# Designing a Nanobody Against the FAD Assembly Factor SdhE

The target was SdhE, a small protein that helps attach the FAD cofactor to succinate dehydrogenase.

Target sequence: MTDISLLRRKLMYRSWHRGCKETDILLGYFALKHLDKFSLNELIEYERIVDLDDYELYYYMTRKVDFPSNVSSKIMNLIIYFIEANPLCV

Starting nanobody: QVKLQESGGGLVQPGGSLRLSCASSVPISSFIAMGWYRQAPGKQRELVAGIKDDGRTAYADSVKGRFTISRDDAKNTVFLQMNSLTTEDTAVYYCNALLLEDYELDQYWGQGTQVTVSS

Predicted starting complex, target first:
């Protein structure tokens, strides 16, 4: 059984601490804006995105490579929209 | 307790420059990130620029190339250099600091400083 509050806090931490160059600050600010509004299912979908290899994730987030169908399109598109809609440019 | 104090706001003509400062009562090295948000009348507060503890920066698309965020750990201060200002930059600017330890996220905000760009 997963405590939703604990999962949300872990994912906030992980969003800021991936140890990866460009994705840390982008995902950190995304998480700051969005994670408090995510349901348990959305948090689980987000966790799978944060689990991706940093190189892969960066390329999906910046539309360099199309993300595959096993990545949540709902959550990934929110991330892409966040980047495109003005908060950040990398 | 953490206190953030902004300074450097004011009235400026279009095309002008301002430099905002945010002084912290605690070492800024303790924060995972600091940043500047702004809020124009009738709009939601939006991220303008952020800087991580490792020095990496991010900018809103509308300010990229015109604004520069920087930090001086010895002075416990974060700066926002704002160049080529337009009336669209008129807003209250807020300093933000994020403390993230042991999975506990705390946000700290300054009181805000008004920036007005008008002829």
């Amino acid at each position: 059984m997963t405590d939703i509050s604990l999962l949300r806090r872990k994912l906030m931490y992980r969003s800021w601490h991936r140890g990866c160059k460009e994705t840390d600050i982008l995902l950190g600010y995304f998480a700051l804006k969005h994670l408090d509004k995510f349901s348990l299912n959305e948090l689980i979908e987000y966790e799978r995105i944060v689990d991706l290899d940093d190189y892969e994730l960066y390329y999906y987030m910046t539309r360099k490579v199309d993300f595959p169908s096993n990545v949540s399109s709902k959550i990934m598109n929110l991330i892409i929209y966040f980047i495109e809609a003005n908060p950040l440019c990398v | 307790q953490v206190k953030l104090q902004e300074s450097g706001g004011g009235l400026v003509q279009p095309g002008g420059s301002l430099r905002l400062s945010c002084a912290s009562s605690v070492p800024i090295s303790s924060f995972i990130a600091m940043g500047w948000y702004r809020q124009a009348p009738g709009k939601q507060r939006e991220l303008v620029a952020g800087i991580k503890d490792d020095g990496r920066t991010a900018y809103a698309d509308s300010v990229k190339g015109r604004f520069t965020i920087s930090r001086d750990d010895a002075k416990n201060t974060v700066f926002l250099q704002m160049n080529s200002l337009t009336t669209e930059d008129t807003a209250v600017y807020y300093c933000n600091a994020l403390l993230l330890e042991d999975y506990e996220l705390d946000q700290y905000w300054g009181q805000g400083t008004q920036v007005t760009v008008s002829s």

The site was a largely helical surface, where the target's Met12, Tyr13, Trp16, Ile25, Tyr29 and Leu32 offered hydrophobic contact, and Arg9, His17, Lys21 and Asp24 offered polar groups. All structures and outcomes described here were computed, not measured.

Residues are numbered sequentially along each chain, without an antibody numbering scheme. Replacements were always made in the nanobody, and each round was compared with the parent, the best design up to that point.

## Round 1: Arg56Asn

Arg56, in CDR2, lay against the target's Lys21. Following Arg56Asn, predicted binding was enhanced. Asparagine kept the contact and hydrogen-bonded to the Lys21 backbone. Removing a positive charge beside a lysine probably helped. This variant became the parent.

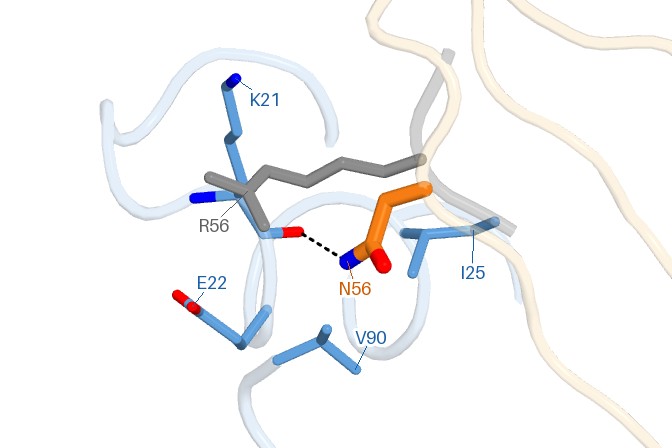
Arg56Asn near the target's Lys21, Glu22 and Ile25, with the old side chain gray, the new one orange and target residues blue. Throughout, dashed lines are the polar contacts of just the one model drawn; a bond that most other predictions lack is treated as absent in the text.

## Round 2: Asp54Trp

Asp54, in CDR2, also rested against the target's Lys21. Compared with the parent, Asp54Trp was predicted to bind far more weakly. No reliable pose emerged, so the cause was uncertain, but the bulky indole may not have fitted.

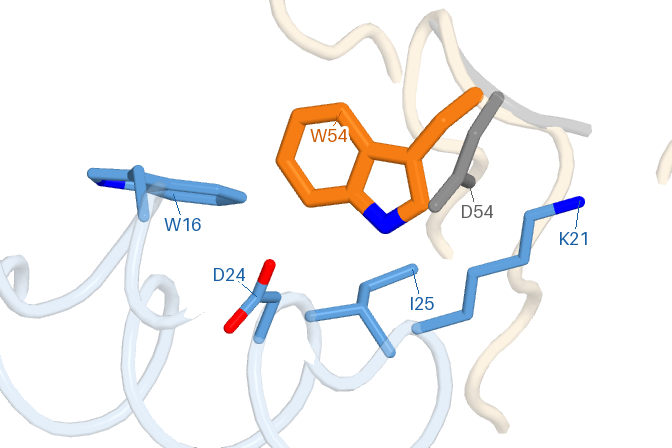
Asp54Trp laid onto the parent's pose, near the target's Trp16, Lys21 and Asp24.

## Round 3: Ala33Pro and Asp54Thr

Ala33, in CDR1, touched the target's Trp16, while Asp54 met Lys21. In silico, the pair left affinity about the same. Pro33 reached both Trp16 and Tyr29, whereas Thr54 had no lasting contact. The nanobody's Lys52 gained a salt bridge to Asp24, but its Met34 lost a backbone hydrogen bond to Tyr29. Gains and losses apparently balanced, and the parent was retained.

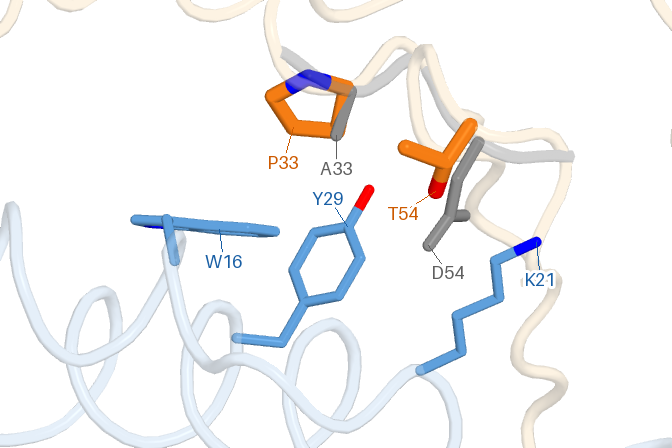
Ala33Pro and Asp54Thr with the target's Trp16, Lys21 and Tyr29.

## Round 4: Ala33Pro, Lys52Ile, Asp54Thr and Leu105Ile

The previous pair was joined by replacements at Lys52 (CDR2) and Leu105 (CDR3). Lys52 had hydrogen-bonded to the target's Trp16 backbone and touched Trp16, Asp24 and Ile25, while Leu105 had touched Met12. Following these replacements, modelled binding was enhanced, and all four were carried forward.

The pose shifted. Ile52 lay against Trp16 and Ile25, and Ile105 spanned Arg8, Arg9 and Met12. The nanobody's Asp53 gained a hydrogen bond to His17, and its Tyr59 formed a backbone bond with Cys89 in the target's C-terminal loop, although Asn56 lost its bond to Lys21. Because the pair alone had been neutral, the isoleucines probably contributed through hydrophobic packing, but neither was tested separately.

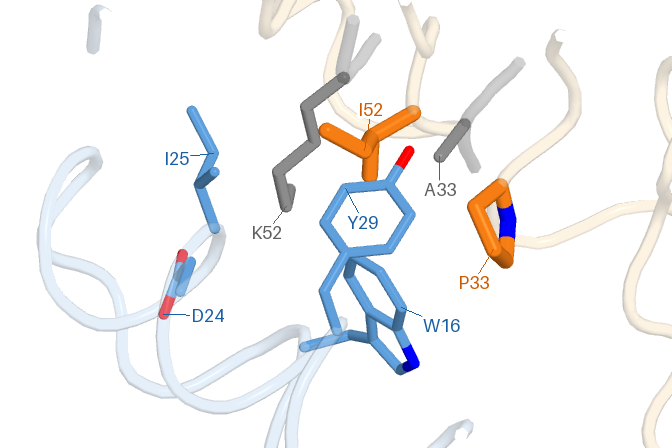
Lys52Ile and Ala33Pro with the target's Trp16, Asp24, Ile25 and Tyr29.

## Round 5: Ile52Lys, Asn56Arg, Leu100Met and Ile105Leu

Ile52, Asn56 and Ile105 reverted to their starting identities. Leu100, in CDR3, which touched the target's Arg9, Met12 and Tyr13, became methionine. Against the parent, predicted binding was weaker.

The pose moved again. Lys52 formed a salt bridge with Asp24 and Arg56 bonded to the Lys21 backbone, but positions 100 and 105 both lost Arg9, and the bonds to His17 from Asp53 and to Cys89 from Tyr59 disappeared. The new polar contacts apparently could not compensate.

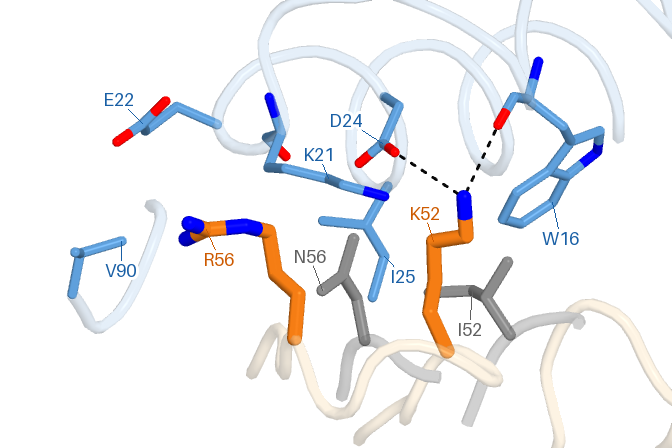
Asn56Arg and Ile52Lys near the target's Trp16, Lys21, Asp24 and Ile25.

## Round 6: Asp53Trp and Thr54Val

In CDR2, Asp53 hydrogen-bonded to the target's His17, which Thr54 only grazed. In silico, these replacements lowered affinity sharply. Trp53 merely brushed Lys21, and Val54 found no steady partner. Losing the carboxylate that suited His17 was a plausible cause, though it was not isolated.

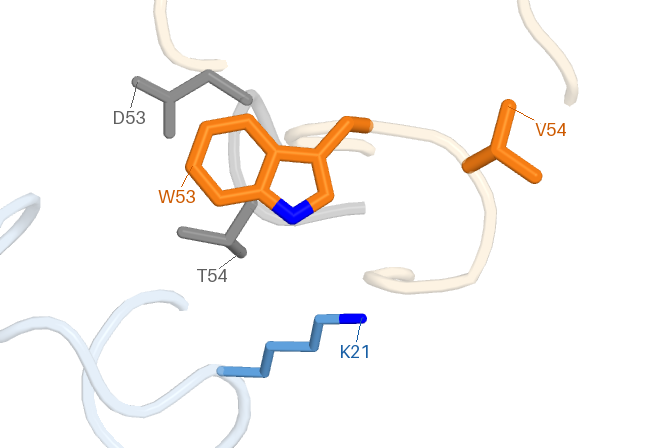
Asp53Trp and Thr54Val near the target's Lys21, with the parent laid onto the new pose.

## Round 7: Gly50Pro, Ile52Leu, Thr54Ser and Leu100Ile

Gly50, in CDR2, lay just within reach of the target's Tyr29. Ile52 touched Trp16 and Ile25, Thr54 skimmed His17, and Leu100 met Arg9, Met12 and Tyr13. Following the replacements, predicted binding was greatly reduced.

Pro50 pressed against Tyr29 and Leu52 added Asp24, but Ser54 had no stable contact and Ile100 lost Tyr13. The framework residue Asp61 also lost its hydrogen bonds to the target's Pro87 and Cys89, suggesting a loosened hold on that loop.

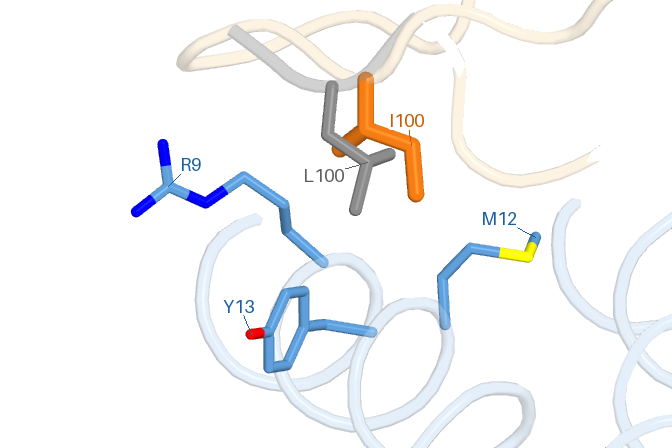
Leu100Ile with the target's Arg9, Met12 and Tyr13.

## Round 8: Gly50Ala and Tyr103Phe

Gly50 barely reached the target's Tyr29, and Tyr103, in CDR3, touched Met1 and Leu6. Relative to the parent, computed binding was far weaker. Ala50 contacted Tyr29, Phe103 kept only Met1, and Asp61 lost the same bonds as in round 7. This recurrence suggested that even a small side chain at position 50 might displace the framework, although the missing tyrosine hydroxyl could also have mattered.

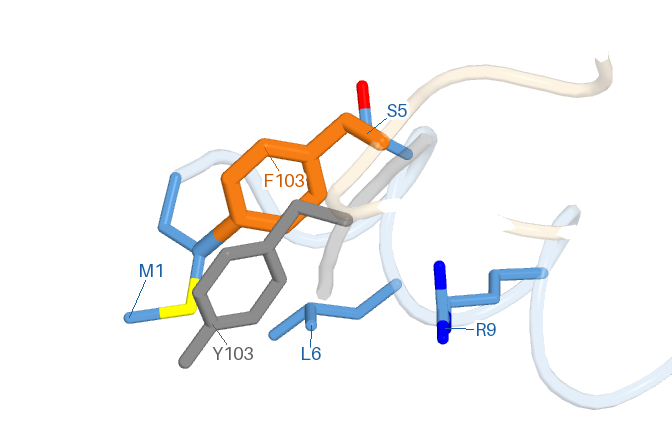
Tyr103Phe with the target's Met1, Ser5, Leu6 and Arg9.

## Round 9: Pro33Glu

Pro33 sat against the target's Trp16. In silico, Pro33Glu lowered affinity greatly, leaving no dependable pose. Alanine and proline had both been accommodated, so a longer, charged side chain probably suited this aromatic surface poorly.

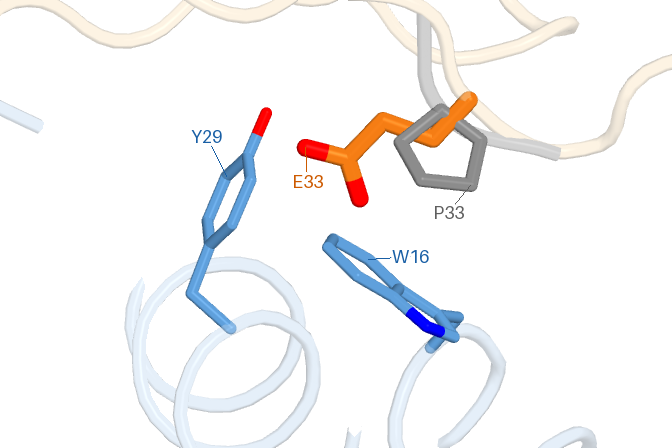
Pro33Glu laid onto the parent's pose, near the target's Trp16 and Tyr29.

## Round 10: Leu98Asn

Leu98, in CDR3, bridged the target's Met12 and Leu32. Following Leu98Asn, predicted binding was reduced. Asparagine retained only Leu32, and the nanobody's Ile105 lost Arg8 and Arg9. A polar amide was presumably a poor substitute between hydrophobic side chains.

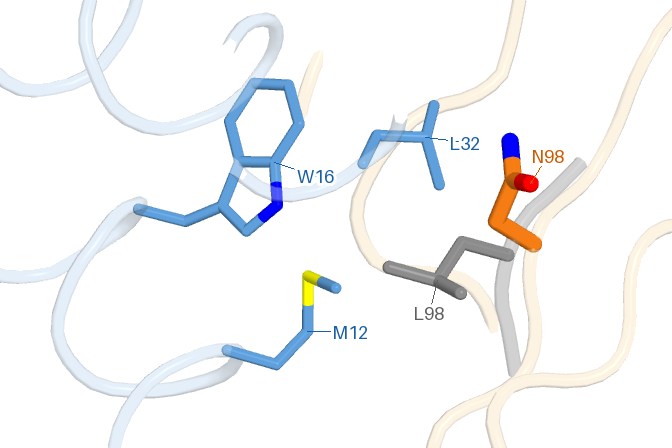
Leu98Asn with the target's Met12, Trp16 and Leu32.

## Round 11: Pro33Glu, Gly50Leu, Ile52Val and Ile105Leu

Pro33 and Ile52 both touched the target's Trp16, Gly50 bordered Tyr29, and Ile105 covered Arg8, Arg9 and Met12. Compared with the parent, the variant was predicted to bind far more weakly, and it could not be placed with confidence. Pro33Glu alone had done the same, so little could be learned about the other replacements.

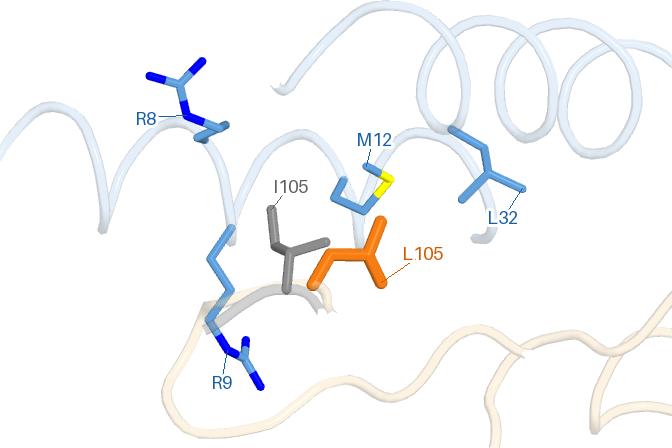
Ile105Leu laid onto the parent's pose, near the target's Arg8, Arg9 and Met12.

## Round 12: Ile52Tyr, Asp53Met, Leu98Trp and Glu101His

Ile52 met the target's Trp16 and Ile25, Asp53 bonded to His17, and Leu98 touched Met12 and Leu32. Glu101, in CDR3, bonded through its backbone to Arg9. In silico, the combination lowered affinity steeply. With no trustworthy pose, no single cause could be assigned, though the large rings at positions 52 and 98 may have crowded the interface.

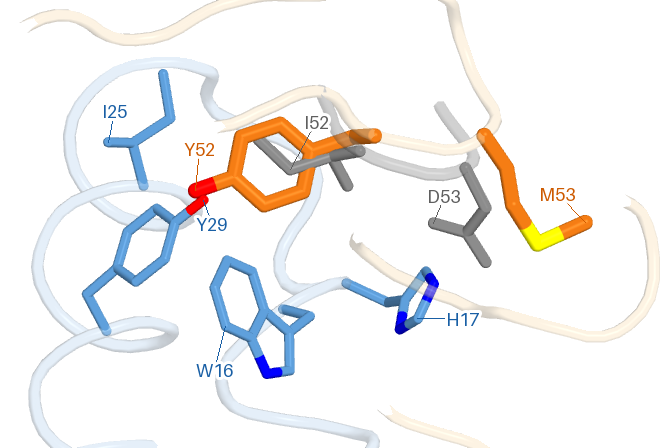
Ile52Tyr and Asp53Met laid onto the parent's pose, near the target's Trp16, His17 and Ile25.

## Round 13: Ile32Pro

Ile32, in CDR1, lay against the target's Trp16 and His17. Following Ile32Pro, modelled binding was greatly reduced. Proline held neither contact, and the hydrogen bonds from Asp53 to His17 and from Asp61 to Cys89 were lost. Its short, constrained ring probably could not reach the surface that isoleucine had covered.

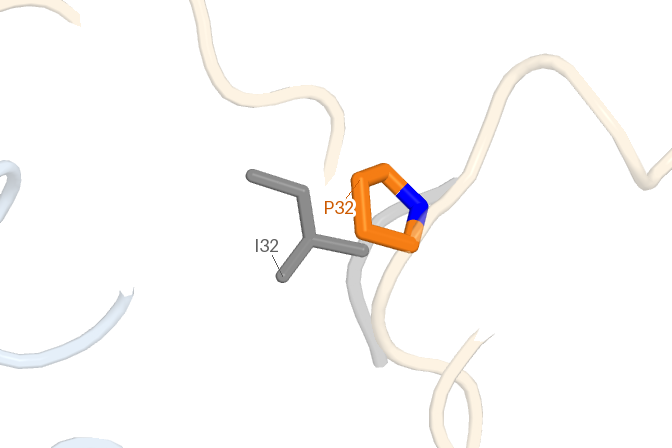
Ile32Pro with the parent laid onto the new pose and no target residue close enough to draw.

## Round 14: Ile32Arg and Leu100Glu

Ile32 touched the target's Trp16 and His17, and Leu100 covered Arg9, Met12 and Tyr13. Against the parent, predicted binding was much weaker.

In a shifted pose, Arg32 bonded to the Trp16 backbone and formed a salt bridge with Asp24. Glu100 left its former partners to bond with His17, while Asp53 lost its own bond to that histidine. As in round 5, new polar contacts seemed unable to make up for the disrupted arrangement.

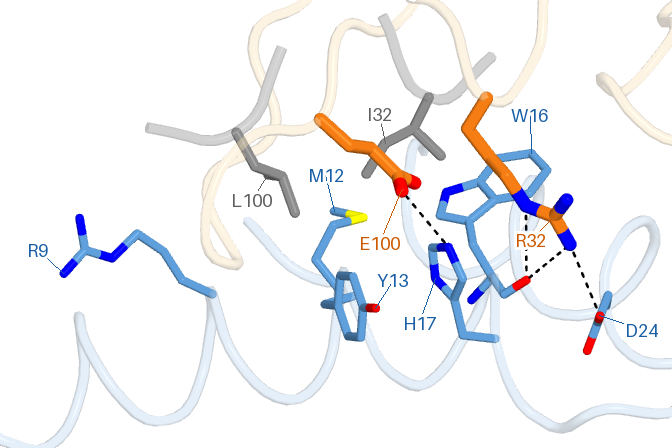
Ile32Arg and Leu100Glu with the target's Met12, Tyr13, Trp16, His17 and Asp24.

## Round 15: Thr57Ile and Asn96Leu

Thr57, in CDR2, only brushed the target's Lys21 and Ile25, and Asn96, at the base of CDR3, grazed Leu32. In silico, the pair raised affinity, and this variant became the parent.

Leu96 settled against Leu32, and the nanobody's Gln107 gained a hydrogen bond to that residue's backbone. Ile57 remained peripheral, though neighboring Asn56 now reached Ile25. Better hydrophobic cover of Leu32 was the likeliest explanation, but the replacements were not separated.

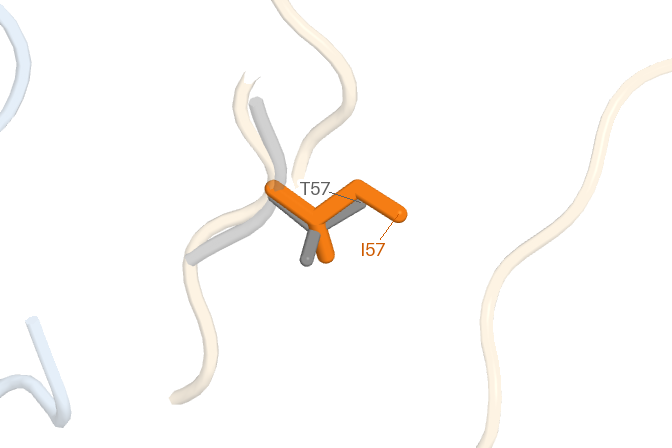
Thr57Ile, with no target residue close enough to draw.

## Round 16: Ile52Lys

In the new parent, Ile52 rested on the target's Trp16. Following Ile52Lys, predicted binding was greatly reduced, and no reliable pose remained. Lysine had been accommodated in earlier designs with different poses, so the present arrangement probably left less room for a long, charged side chain.

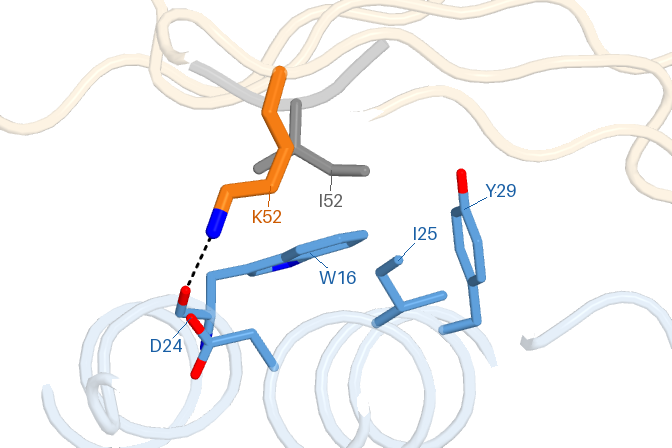
Ile52Lys laid onto the parent's pose, near the target's Trp16, Asp24 and Ile25.

## Round 17: Ile32Gln, Pro33Phe, Ala58Ile and Glu104Trp

Ile32 and Pro33 both met the target's Trp16, Ala58 (CDR2) touched Ile25, and Glu104 (CDR3) skimmed Arg9. Relative to the parent, computed binding was far weaker, with no credible pose. Added bulk at positions 33, 58 and 104, or polarity at 32, could have been responsible.

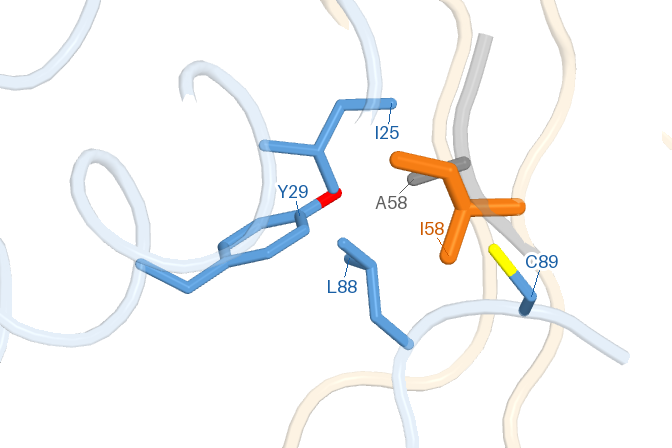
Ala58Ile laid out with the target's Ile25, Tyr29, Leu88 and Cys89.

## The final design

The best design came from round 15. It carried Ala33Pro, Lys52Ile, Asp54Thr, Arg56Asn, Thr57Ile, Asn96Leu and Leu105Ile. Its interface was modelled with confidence, and it was predicted to bind far better than the starting nanobody.

Final sequence: QVKLQESGGGLVQPGGSLRLSCASSVPISSFIPMGWYRQAPGKQRELVAGIIDTGNIAYADSVKGRFTISRDDAKNTVFLQMNSLTTEDTAVYYCLALLLEDYEIDQYWGQGTQVTVSS

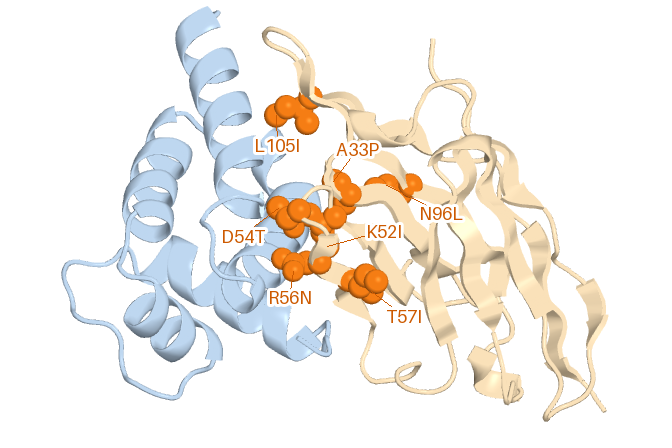
The final complex, with the target pale blue, the nanobody pale orange and side chains that differ from the start as orange spheres.

## What SdhE wants from a binder

The predictions favored compact hydrophobic side chains over two patches. Around the target's Trp16, these were isoleucine at nanobody positions 32 and 52 and a small residue, proline or alanine, at 33. Across the target's Arg9, Met12, Tyr13 and Leu32, they were leucine at positions 96, 98 and 100 and isoleucine at 105.

Polar contacts framed these patches. The favored design placed Asp53 against the target's His17 and neutral Asn56 beside Lys21. Its Tyr59 and Asp61 hydrogen-bonded to the backbone of the target's C-terminal loop, a hold that glycine at position 50 may have permitted.

The predictions disfavored charge at positions 33 and 52 in this pose, proline at 32, asparagine at 98 and tryptophan at 54. Less certainly, because the replacements came in groups, they argued against enlarging Gly50, replacing Asp53, or giving up hydrophobic packing to gain a salt bridge.